# Mutating a nanobody against OHCU decarboxylase

The target was 2-oxo-4-hydroxy-4-carboxy-5-ureidoimidazoline (OHCU) decarboxylase from Nocardiopsis.

Target sequence, possibly a single domain: MDLGPEGDGRTARQRDRERKYQEHVARVQRRDRLDGCVANVRRIYQALRHRAERGSVEWQEFDRLWRYHGEVEKTVSQLSTAEQDQILEDYPRLAAQLRAQHSM

Starting nanobody, numbered sequentially rather than by an antibody scheme: QVQLVESGGGMVQPGGSLRLSCAASGFTLGDSFMSWVRRAPGKGPEWVSDIFVNNGKKWYADSVKGRFTISRDNAKNTLYLQMNSLKPEDTALYYCARPKLGLPNLPDHWGQGTQVTVSS

Predicted structure:
């Protein structure tokens, strides 16, 4: 078995494959967090819409927010890194705020 | 620099029609979620219509559904609102807006608006 010249028991080629695998895992985990953040906010607005009186201004506003975040959910992976970072920062705070404000 | 400029407003009799335009610069309109919003005298902002990025899906407030049509021309980077069967309650200052990501009730850009007045 070739242990390689760097003294850690791995070749440079093995370290490169391991690094690429770890980078792939990180991208998948980030995408999962993005999808989860958006889905969580969307479900909160769906619930608020359901609780509101149909036809009211409140219902229409929650319906619009539910639809808006549905479109964000469909396109989140295509957003810029900066926009994705903003979602990862803002959406958990928004979800917590909405749940507290509306006793959820 | 992002800019939105509305035009096409005016005075019209009930039952009439107008087409509003919103010329966008500093960004590609077809890549954005876009809205029409109106402010009637003495009232807060009222959402009128949305058009969604990528699929062009359109939504309307119940008060305008069937009478108003949102559209866009990506070659001209321009958003439109065709308003038919106008009623006195449609009297308002009409704005196009680009909602802030995640906070669609707080648009990051607004035009100055174009006035629509419907009176007999």
């Amino acid at each position: 078995m070739d242990l390689g010249p760097e003294g850690d028991g791995r070749t440079a080629r093995q370290r490169d494959r391991e690094r690429k695998y770890q980078e792939h895992v990180a991208r998948v985990q980030r995408r999962d967090r993005l999808d989860g953040c958006v889905a969580n906010v969307r479900r909160i607005y769906q619930a608020l819409r359901h609780r509101a009186e149909r036809g009211s201004v409140e219902w229409q506003e929650f319906d619009r927010l539910w639809r808006y975040h549905g479109e964000v959910e469909k396109t989140v992976s295509q957003l810029s890194t900066a926009e994705q970072d903003q979602i990862l920062e803002d959406y958990p705070r928004l979800a917590a705020q909405l749940r507290a404000q509306h006793s959820m | 620099q992002v800019q939105l400029v509305e035009s096409g407003g005016g005075m019209v009799q009930p039952g009439g029609s107008l087409r509003l335009s919103c010329a966008a610069s500093g960004f590609t309109l077809g890549d954005s979620f876009m809205s029409w919003v109106r402010r009637a005298p003495g009232k807060g902002p009222e959402w009128v219509s949305d058009i969604f990025v990528n699929n062009g899906k359109k939504w309307y407030a119940d008060s305008v559904k069937g009478r108003f049509t949102i559209s866009r021309d990506n070659a001209k980077n321009t958003l439109y609102l065709q308003m038919n069967s106008l009623k006195p309650e449609d009297t308002a200052l009409y704005y196009c807006a680009r909602p802030k990501l995640g906070l669609p009730n707080l648009p990051d850009h607004w035009g100055q608006g174009t006035q629509v007045t419907v009176s007999s």

All structures and binding outcomes here were predicted by computation, and none was measured.

## Round 1: p.Leu101Pro + p.Asn105Ser

In the nanobody's CDR3, Leu101 rested against target Val72, Glu83 and Ile87, while Asn105 hydrogen-bonded to target Glu61 and Arg64. Introducing p.Leu101Pro + p.Asn105Ser was predicted to lower binding, so the starting design remained the current lead.

The variant could not be placed reliably on the target. Proline may have distorted the loop, and serine may have been too short to reach asparagine's partners, but their effects could not be separated.

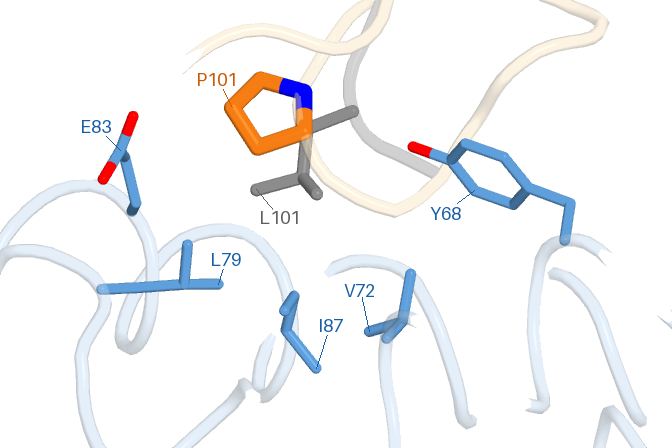
The p.Leu101Pro site, with the old side chain in gray, the new one in orange, and target Val72, Glu83 and Ile87 among the residues in blue. Throughout, dashed lines are the polar contacts of just the one model drawn; a bond that most other predictions lack is treated as absent in the text.

## Round 2: p.Phe52Asp

Phe52, in CDR2, lay against target Arg67 and Glu71. As a result of p.Phe52Asp, predicted affinity fell, and the mutation was dropped.

No dependable arrangement of the complex emerged. The likely explanation was that aspartate removed a broad aromatic surface and put a negative charge beside target Glu71.

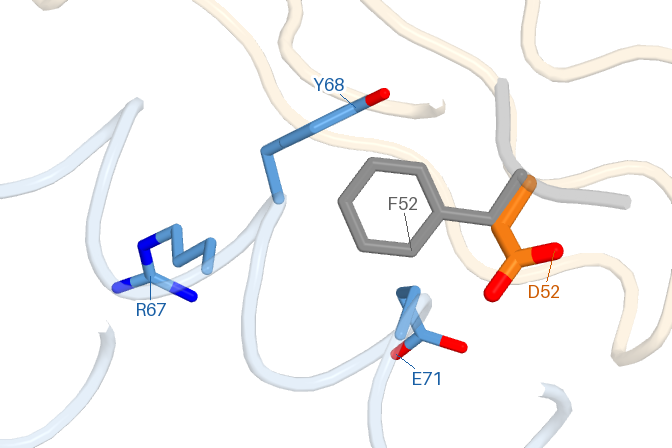
The p.Phe52Asp variant overlaid on the earlier design's pose, with target Arg67, Tyr68 and Glu71.

## Round 3: p.Gly102Asp

The backbone of CDR3 Gly102 formed a hydrogen bond with target Tyr68. Per the model, p.Gly102Asp probably impaired recognition of the target, and glycine was retained.

The variant's position was too uncertain for contacts to be assigned. Glycine fits tight spaces and allows unusual backbone angles, so a charged side chain may have crowded the site or reshaped the loop.

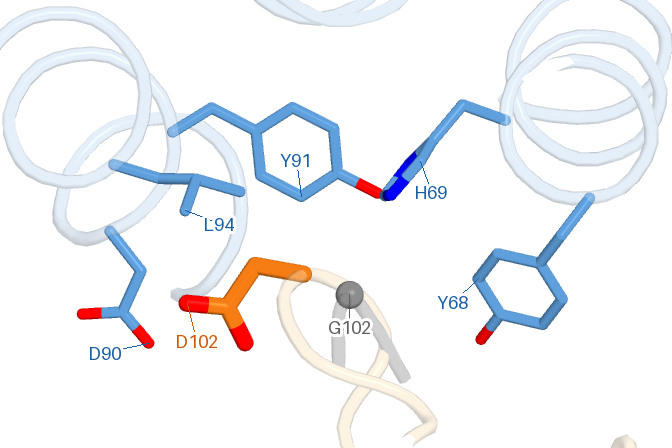
The p.Gly102Asp site with target Tyr68, His69, Asp90, Tyr91 and Leu94.

## Round 4: p.Ser35Gly

Ser35, in CDR1, hydrogen-bonded to target Arg64. The prediction for the p.Ser35Gly variant was that it bound worse, which left the current lead unchanged.

The model offered no trustworthy binding geometry. Removing the side chain eliminated a hydroxyl group, but it may also have left a cavity or loosened the nanobody's strand.

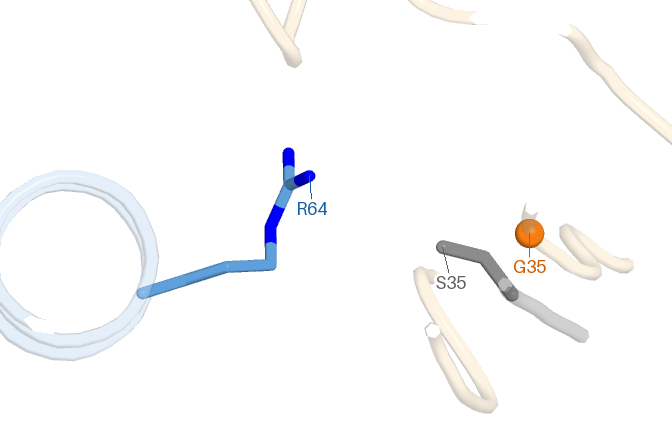
The p.Ser35Gly site with target Arg64.

## Round 5: p.Gly102Lys + p.Pro104Asn

Within CDR3, Gly102 bonded through its backbone to target Tyr68, and Pro104 sat against target Leu65 and Tyr68. All told, the p.Gly102Lys + p.Pro104Asn variant was expected to bind more weakly, and it was set aside.

Its placement on the target was unresolved. Glycine and proline both strongly influence loop shape, so either replacement could have disturbed the fit around target Tyr68.

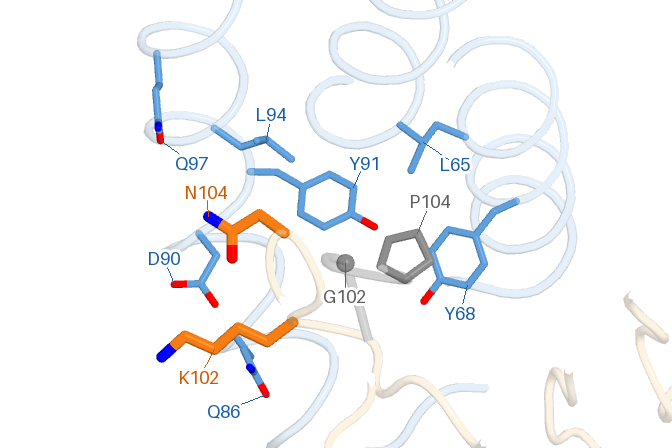
The p.Gly102Lys + p.Pro104Asn variant overlaid on the earlier design's pose, with target residues including Leu65, Tyr68, Asp90 and Leu94.

## Round 6: p.Ser35Gln + p.Trp59Tyr

Nanobody Ser35 hydrogen-bonded to target Arg64, and Trp59 in CDR2 leaned on target Arg67. The p.Ser35Gln + p.Trp59Tyr substitutions were roughly neutral for predicted affinity and were not carried forward.

Tyr59 kept the contact with target Arg67. Gln35 only grazed target Arg64, which also lost its salt bridge to nanobody Asp50. Meanwhile, nanobody Phe33, Phe52 and Asn54 gained contacts with target Val72, Tyr68 and Thr75, respectively. This added packing may have offset the polar losses.

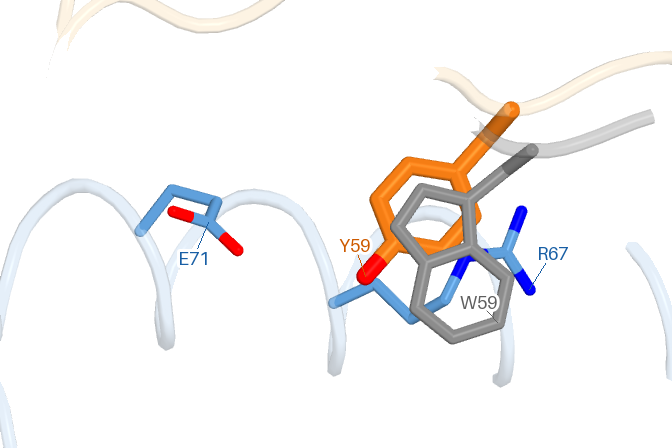
The p.Trp59Tyr site with target Arg67 and Glu71.

## Round 7: p.Asp50Ser + p.Asn55Pro

In CDR2, Asp50 formed a salt bridge with target Arg64, and Asn55 hydrogen-bonded to target Glu71. Introducing p.Asp50Ser + p.Asn55Pro lowered computed binding, so the current lead stood.

No reliable complex was obtained. Serine could not supply the negative charge, and proline could not donate a hydrogen bond and may have strained the turn. Either change could have accounted for the decline.

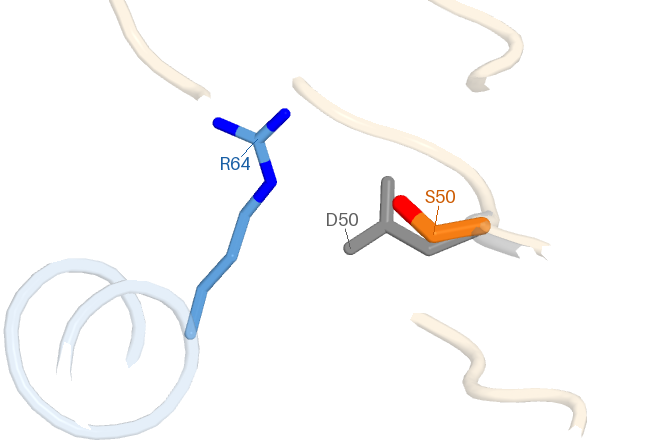
The p.Asp50Ser site, with the variant overlaid on the earlier design's pose, and target Arg64.

## Round 8: p.Phe52Tyr + p.Leu101Ile

Nanobody Phe52 contacted target Arg67 and Glu71, while nanobody Leu101 contacted target Val72, Glu83 and Ile87. As a result of p.Phe52Tyr + p.Leu101Ile, predicted affinity was essentially neither gained nor lost, and the pair was not kept.

Tyr52 lay against target Glu71 and Thr75 and hydrogen-bonded to the latter, while Ile101 met target Gln86 and Ile87. Nanobody Lys57 and Trp59 both gained contact with target Glu71, the lysine forming a salt bridge, but nanobody Ser35 lost its bond to target Arg64. The gains and losses may have cancelled.

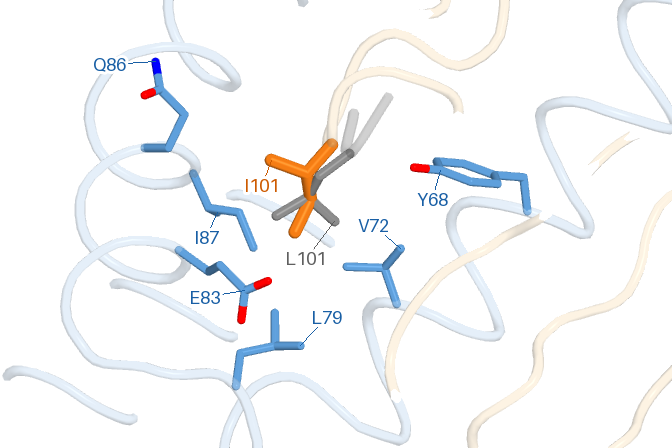
The p.Leu101Ile site with target residues including Val72, Glu83, Gln86 and Ile87.

## Round 9: p.Phe52Tyr + p.Asn54Arg

In CDR2, Phe52 rested on target Arg67 and Glu71, whereas Asn54 only brushed target Thr75. Per the model, p.Phe52Tyr + p.Asn54Arg probably enhanced recognition, and this variant became the current lead.

Tyr52 again met target Glu71 and hydrogen-bonded to target Thr75. Arg54 stretched across target Thr75 and Leu79, bonded to the backbone of target Gln78 and formed a salt bridge with target Glu83. Nanobody Lys57 and Trp59 gained packing against target Glu71, as did nanobody Leu103 against target Leu94. Comparison with round 8 suggested that arginine's reach and charge helped, although neither mutation was tested alone.

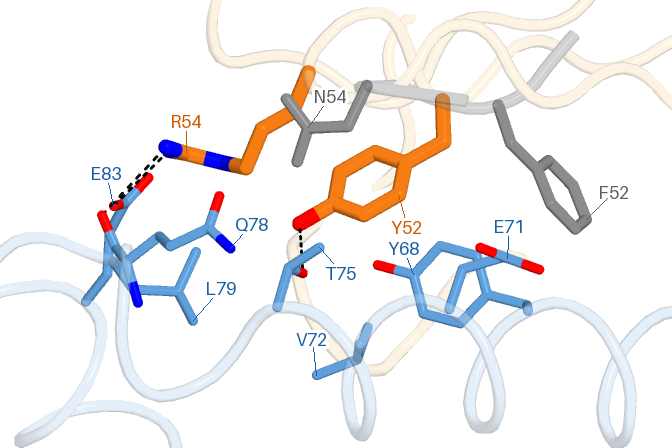
The p.Phe52Tyr + p.Asn54Arg sites with target residues including Glu71, Thr75, Gln78, Leu79 and Glu83.

## Round 10: p.Pro104Trp

The ring of CDR3 Pro104 nestled against target Leu65 and Tyr68. For the p.Pro104Trp variant, the upshot was poorer predicted binding, and proline stayed.

Trp104 contacted target Arg64 and Leu65 but no longer rested on target Tyr68. Its neighbor Asn105 lost its hydrogen bonds to target Glu61 and Arg64. The bulky indole probably displaced a stretch of loop that the compact proline had held in position.

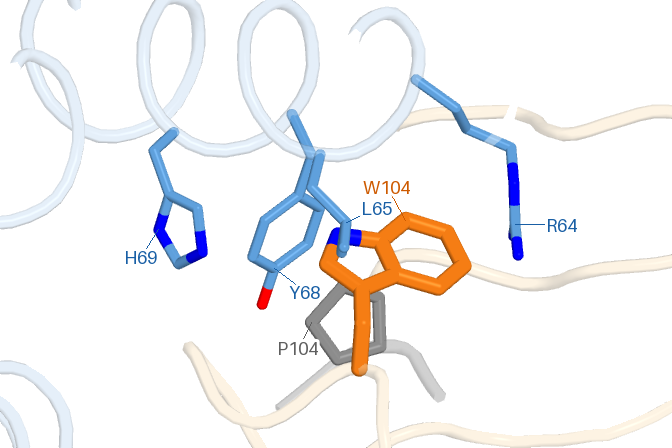
The p.Pro104Trp site with target Arg64, Leu65, Tyr68 and His69.

## Round 11: p.Val53Arg

Val53, in CDR2, had no consistent contact with the target. All told, the p.Val53Arg variant was predicted to bind far more strongly, and it became the current lead.

Arg53 lay along target Leu79 and formed a salt bridge with target Glu83. Nanobody Arg54 gave up its own bridge to that glutamate and its contact with target Thr75. Elsewhere, nanobody Tyr52 gained packing against target Tyr68 and Val72, and the backbone of nanobody Pro104 bonded to target Arg64. Position 53 may have offered a better approach to the glutamate, letting the rest of the interface settle more closely.

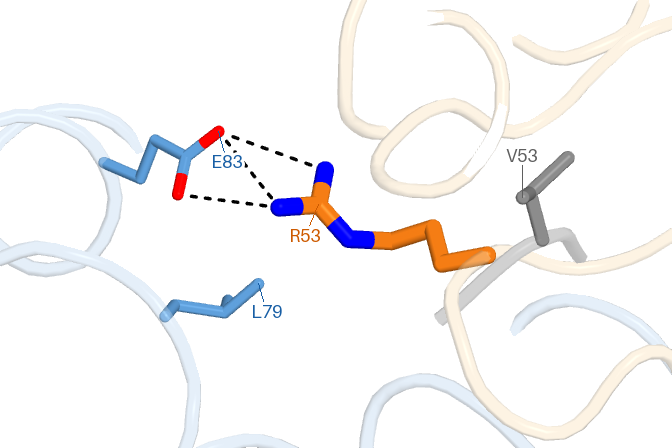
The p.Val53Arg site with target Leu79 and Glu83.

## Round 12: p.Pro99Tyr

Pro99, near the start of CDR3, made no lasting target contact. The p.Pro99Tyr substitution was about neutral with respect to modelled affinity, so the current lead was unchanged.

Tyr99 only skimmed target Arg64. Nanobody Asn105 gained contact with target Leu65, but nanobody Ser35 lost its bond to target Arg64, and nanobody Tyr52 parted from target Thr75. These shifts apparently balanced out.

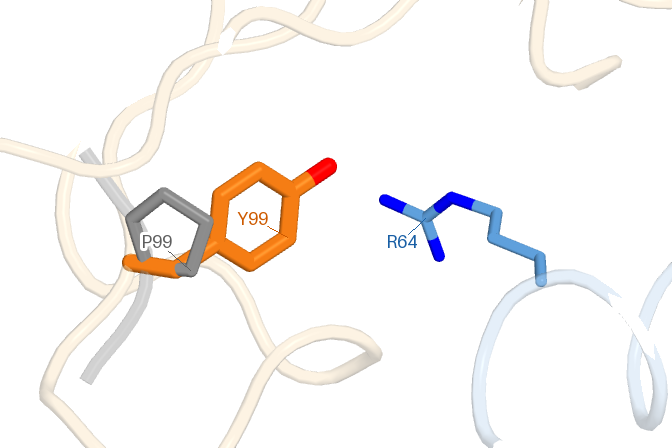
The p.Pro99Tyr site with target Arg64.

## Round 13: p.Arg53Lys

Nanobody Arg53 rested on target Leu79 and paired with target Glu83. Introducing p.Arg53Lys was predicted to lower binding sharply, and arginine was retained.

Lys53 kept both the packing and the salt bridge, so the contacts did not explain the loss. Arginine's flat guanidinium group can engage a carboxylate more extensively than lysine's amine, but that remained only a possible reason.

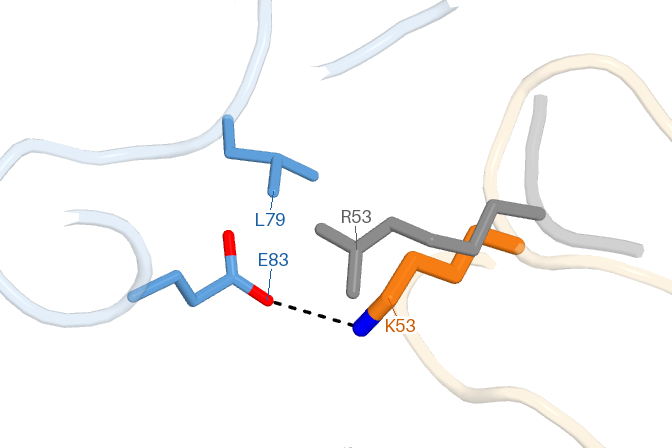
The p.Arg53Lys site with target Leu79 and Glu83.

## Round 14: p.Tyr52Ser + p.Leu101Phe

Nanobody Tyr52 covered target Tyr68, Glu71, Val72 and Thr75, hydrogen-bonding to the threonine, while nanobody Leu101 touched target Glu83 and Ile87. As a result of p.Tyr52Ser + p.Leu101Phe, much predicted affinity was lost, and the pair was discarded.

Ser52 scarcely reached target Glu71, whereas Phe101 spread over target Leu79, Glu83, Gln86 and Ile87. Loss of the ring at position 52 was a plausible cause, consistent with round 2, although the larger residue at 101 could also have contributed.

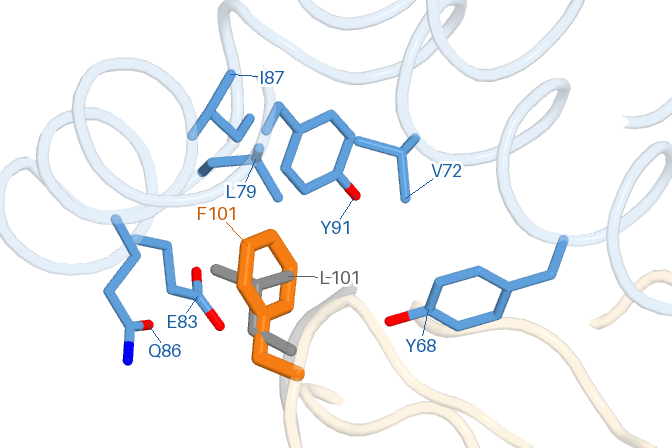
The p.Leu101Phe site with target residues including Leu79, Glu83, Gln86 and Ile87.

## Round 15: p.Ser35Thr + p.Trp59Phe

Nanobody Ser35 bonded to target Arg64, and nanobody Trp59 now spanned target Arg67, Tyr68 and Glu71. The p.Ser35Thr + p.Trp59Phe variant came out as a far worse binder in the prediction and was not adopted.

Thr35 made only marginal contact with target Arg64, and Phe59 retained only target Arg67. Nanobody Tyr52 stopped packing against target Thr75, and nanobody Pro104 lost its backbone bond to target Arg64. The smaller ring, threonine's extra methyl group or both may have unsettled the interface.

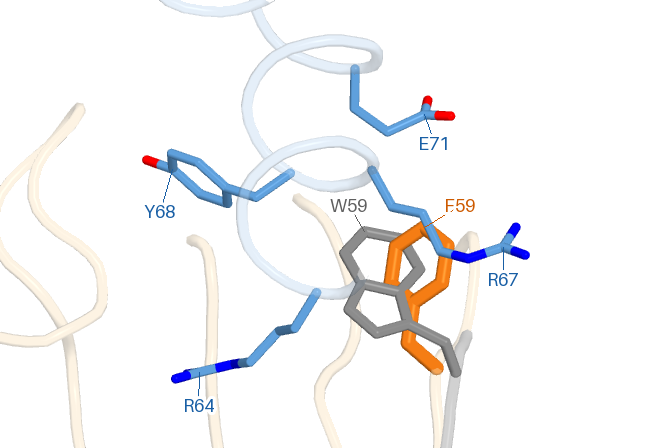
The p.Trp59Phe site in the double mutant, with target Arg64, Arg67, Tyr68 and Glu71.

## Round 16: p.Asp50Gly + p.Lys100Arg

CDR2 Asp50 was salt-bridged to target Arg64, while CDR3 Lys100 lightly touched target Tyr68. The verdict on p.Asp50Gly + p.Lys100Arg was much weaker predicted binding, so the current lead held.

Arg100 met target Gln86 and formed a salt bridge with target Asp90. Nanobody Asp62 gained a hydrogen bond to target Gln60, and nanobody Leu101 reached target Leu79. However, Gly50 had no stable contact, nanobody Ser35 and Pro104 lost their bonds to target Arg64, and nanobody Gly102 lost its bond to target Tyr68. These losses probably outweighed the gains, though neither mutation could be blamed individually.

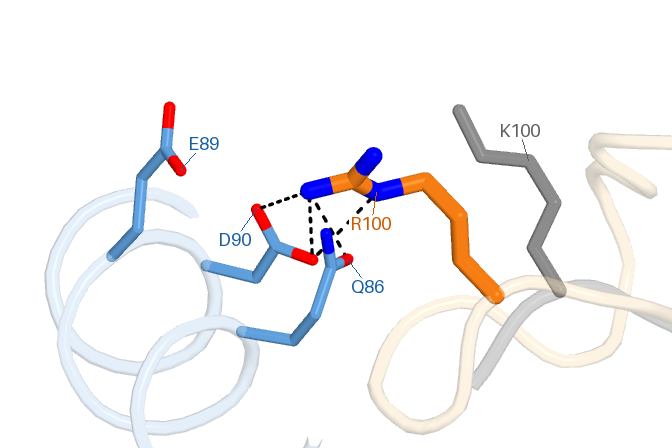
The p.Lys100Arg site with target Gln86, Glu89 and Asp90.

## Round 17: p.Trp59Phe

Nanobody Trp59, which lay across target Arg67, Tyr68 and Glu71, was now mutated alone. All told, the p.Trp59Phe variant was computed to bind far more weakly, and tryptophan stayed.

Phe59 again touched only target Arg67. Nanobody Tyr52 traded its packing against target Tyr68 and Val72 for a bond to the backbone of that tyrosine. Nanobody Phe33 reached target Glu71, and nanobody Ser35 lost its bond to target Arg64. This mutation was therefore sufficient for a large loss like that of round 15.

Tyrosine had been tolerated in round 6, alongside another mutation, when Trp59 contacted only target Arg67. The broad indole may have mattered more once it had additional partners, or a hydrogen-bond donor on the ring may have been useful.

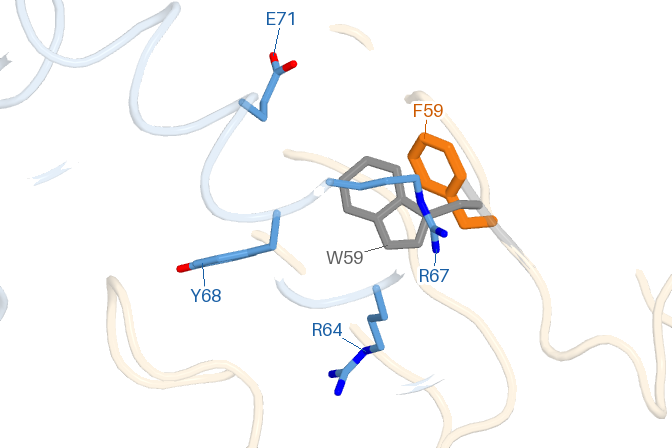
The p.Trp59Phe site in the single mutant, with target Arg64, Arg67, Tyr68 and Glu71.

## Round 18: p.Pro99Tyr + p.Leu103Met

In CDR3, Pro99 lacked a regular target partner, and Leu103 made only glancing contact with target Tyr68 and Leu94. The p.Pro99Tyr + p.Leu103Met substitutions enhanced predicted affinity, and both entered the current lead.

Tyr99 merely brushed target Arg64, as Met103 did target Tyr68 and Asp90. Nanobody Arg54 regained its salt bridge with target Glu83 and nanobody Asn105 met target Leu65, while nanobody Tyr52 lost its hold on target Thr75. Because p.Pro99Tyr alone had been neutral, methionine appeared to make the difference, at least in the presence of Tyr99. Its sparse contacts did not explain the gain, which may have been indirect.

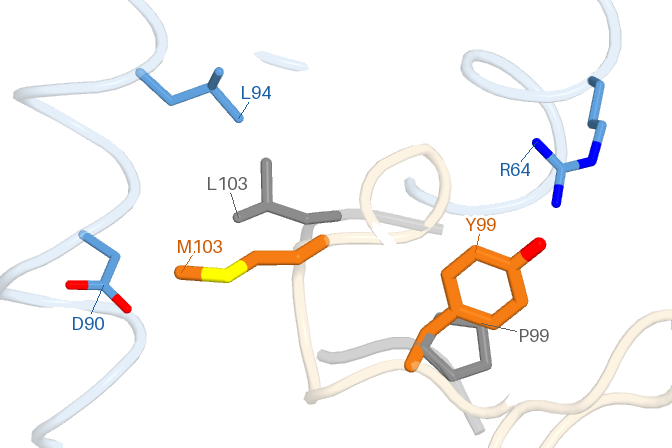
The p.Pro99Tyr + p.Leu103Met sites with target Arg64, Asp90 and Leu94.

## Round 19: p.Phe33Leu + p.Asn105Ile

CDR1 Phe33 lay against target Tyr68, and CDR3 Asn105 against target Leu65. Introducing p.Phe33Leu + p.Asn105Ile greatly lowered predicted binding, and neither mutation was kept.

Leu33 and Ile105 retained the same partners, although nanobody Ser35 lost its bond to target Arg64. That bond had also disappeared in neutral variants, so the contacts did not account for the size of the drop. Leucine may have matched the target's tyrosine less well than an aromatic ring, or isoleucine may have suited the loop poorly.

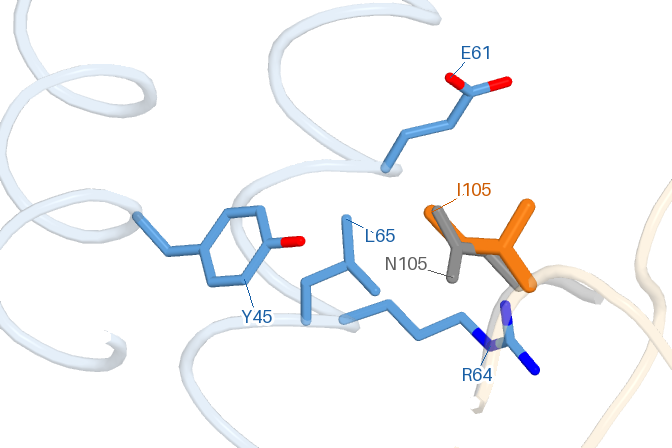
The p.Asn105Ile site with target Tyr45, Glu61, Arg64 and Leu65.

## The final design and what the target favored

The best design overall came from round 18 and carried p.Phe52Tyr + p.Val53Arg + p.Asn54Arg + p.Pro99Tyr + p.Leu103Met. It was predicted to bind far better than the starting nanobody, and its interface was modelled with confidence.

Final sequence: QVQLVESGGGMVQPGGSLRLSCAASGFTLGDSFMSWVRRAPGKGPEWVSDIYRRNGKKWYADSVKGRFTISRDNAKNTLYLQMNSLKPEDTALYYCARYKLGMPNLPDHWGQGTQVTVSS

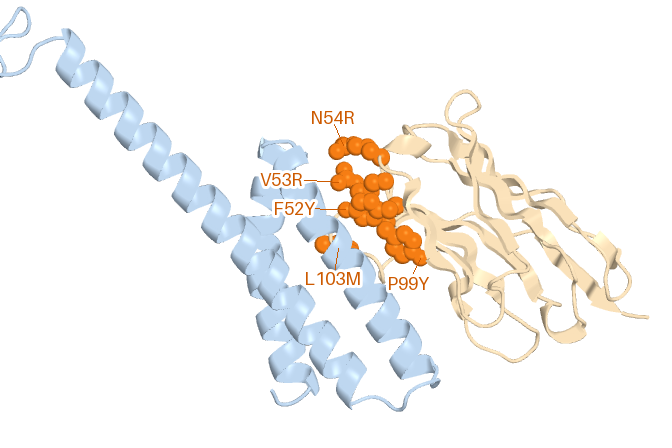
The whole final complex, with the target in pale blue, the nanobody in pale orange and the side chains that differ from the start as orange spheres.

The predictions favored a binder that laid aromatic side chains along the target's helical surface from Arg67 to Val72 and supplied complementary charges on either side. Nanobody Phe33, Tyr52 and Trp59 provided the rings, with nanobody Asn55 and Lys57 as polar partners for target Glu71. On one side, target Arg64 was met by the nanobody's acidic Asp50, small polar Ser35 and framework Trp47. On the other, target Glu83 was met by nanobody Arg53 and Arg54. Arginine at 53 was the clearest single preference, since both valine and lysine fared far worse.

In CDR3, the predictions favored keeping Gly102 and Pro104 beside target Tyr68 and an aliphatic residue at 101 against target Ile87. They also favored Met103 in the company of Tyr99, despite little direct contact.

The single changes to avoid in the nanobody, according to the model, were glycine at 35, aspartate at 52 or 102, lysine at 53, phenylalanine at 59 and tryptophan at 104. Variants that replaced Phe33, Asp50, Asn55 or Asn105, or that put serine at 52 or proline or phenylalanine at 101, were also disfavored, although that evidence came only from paired mutations.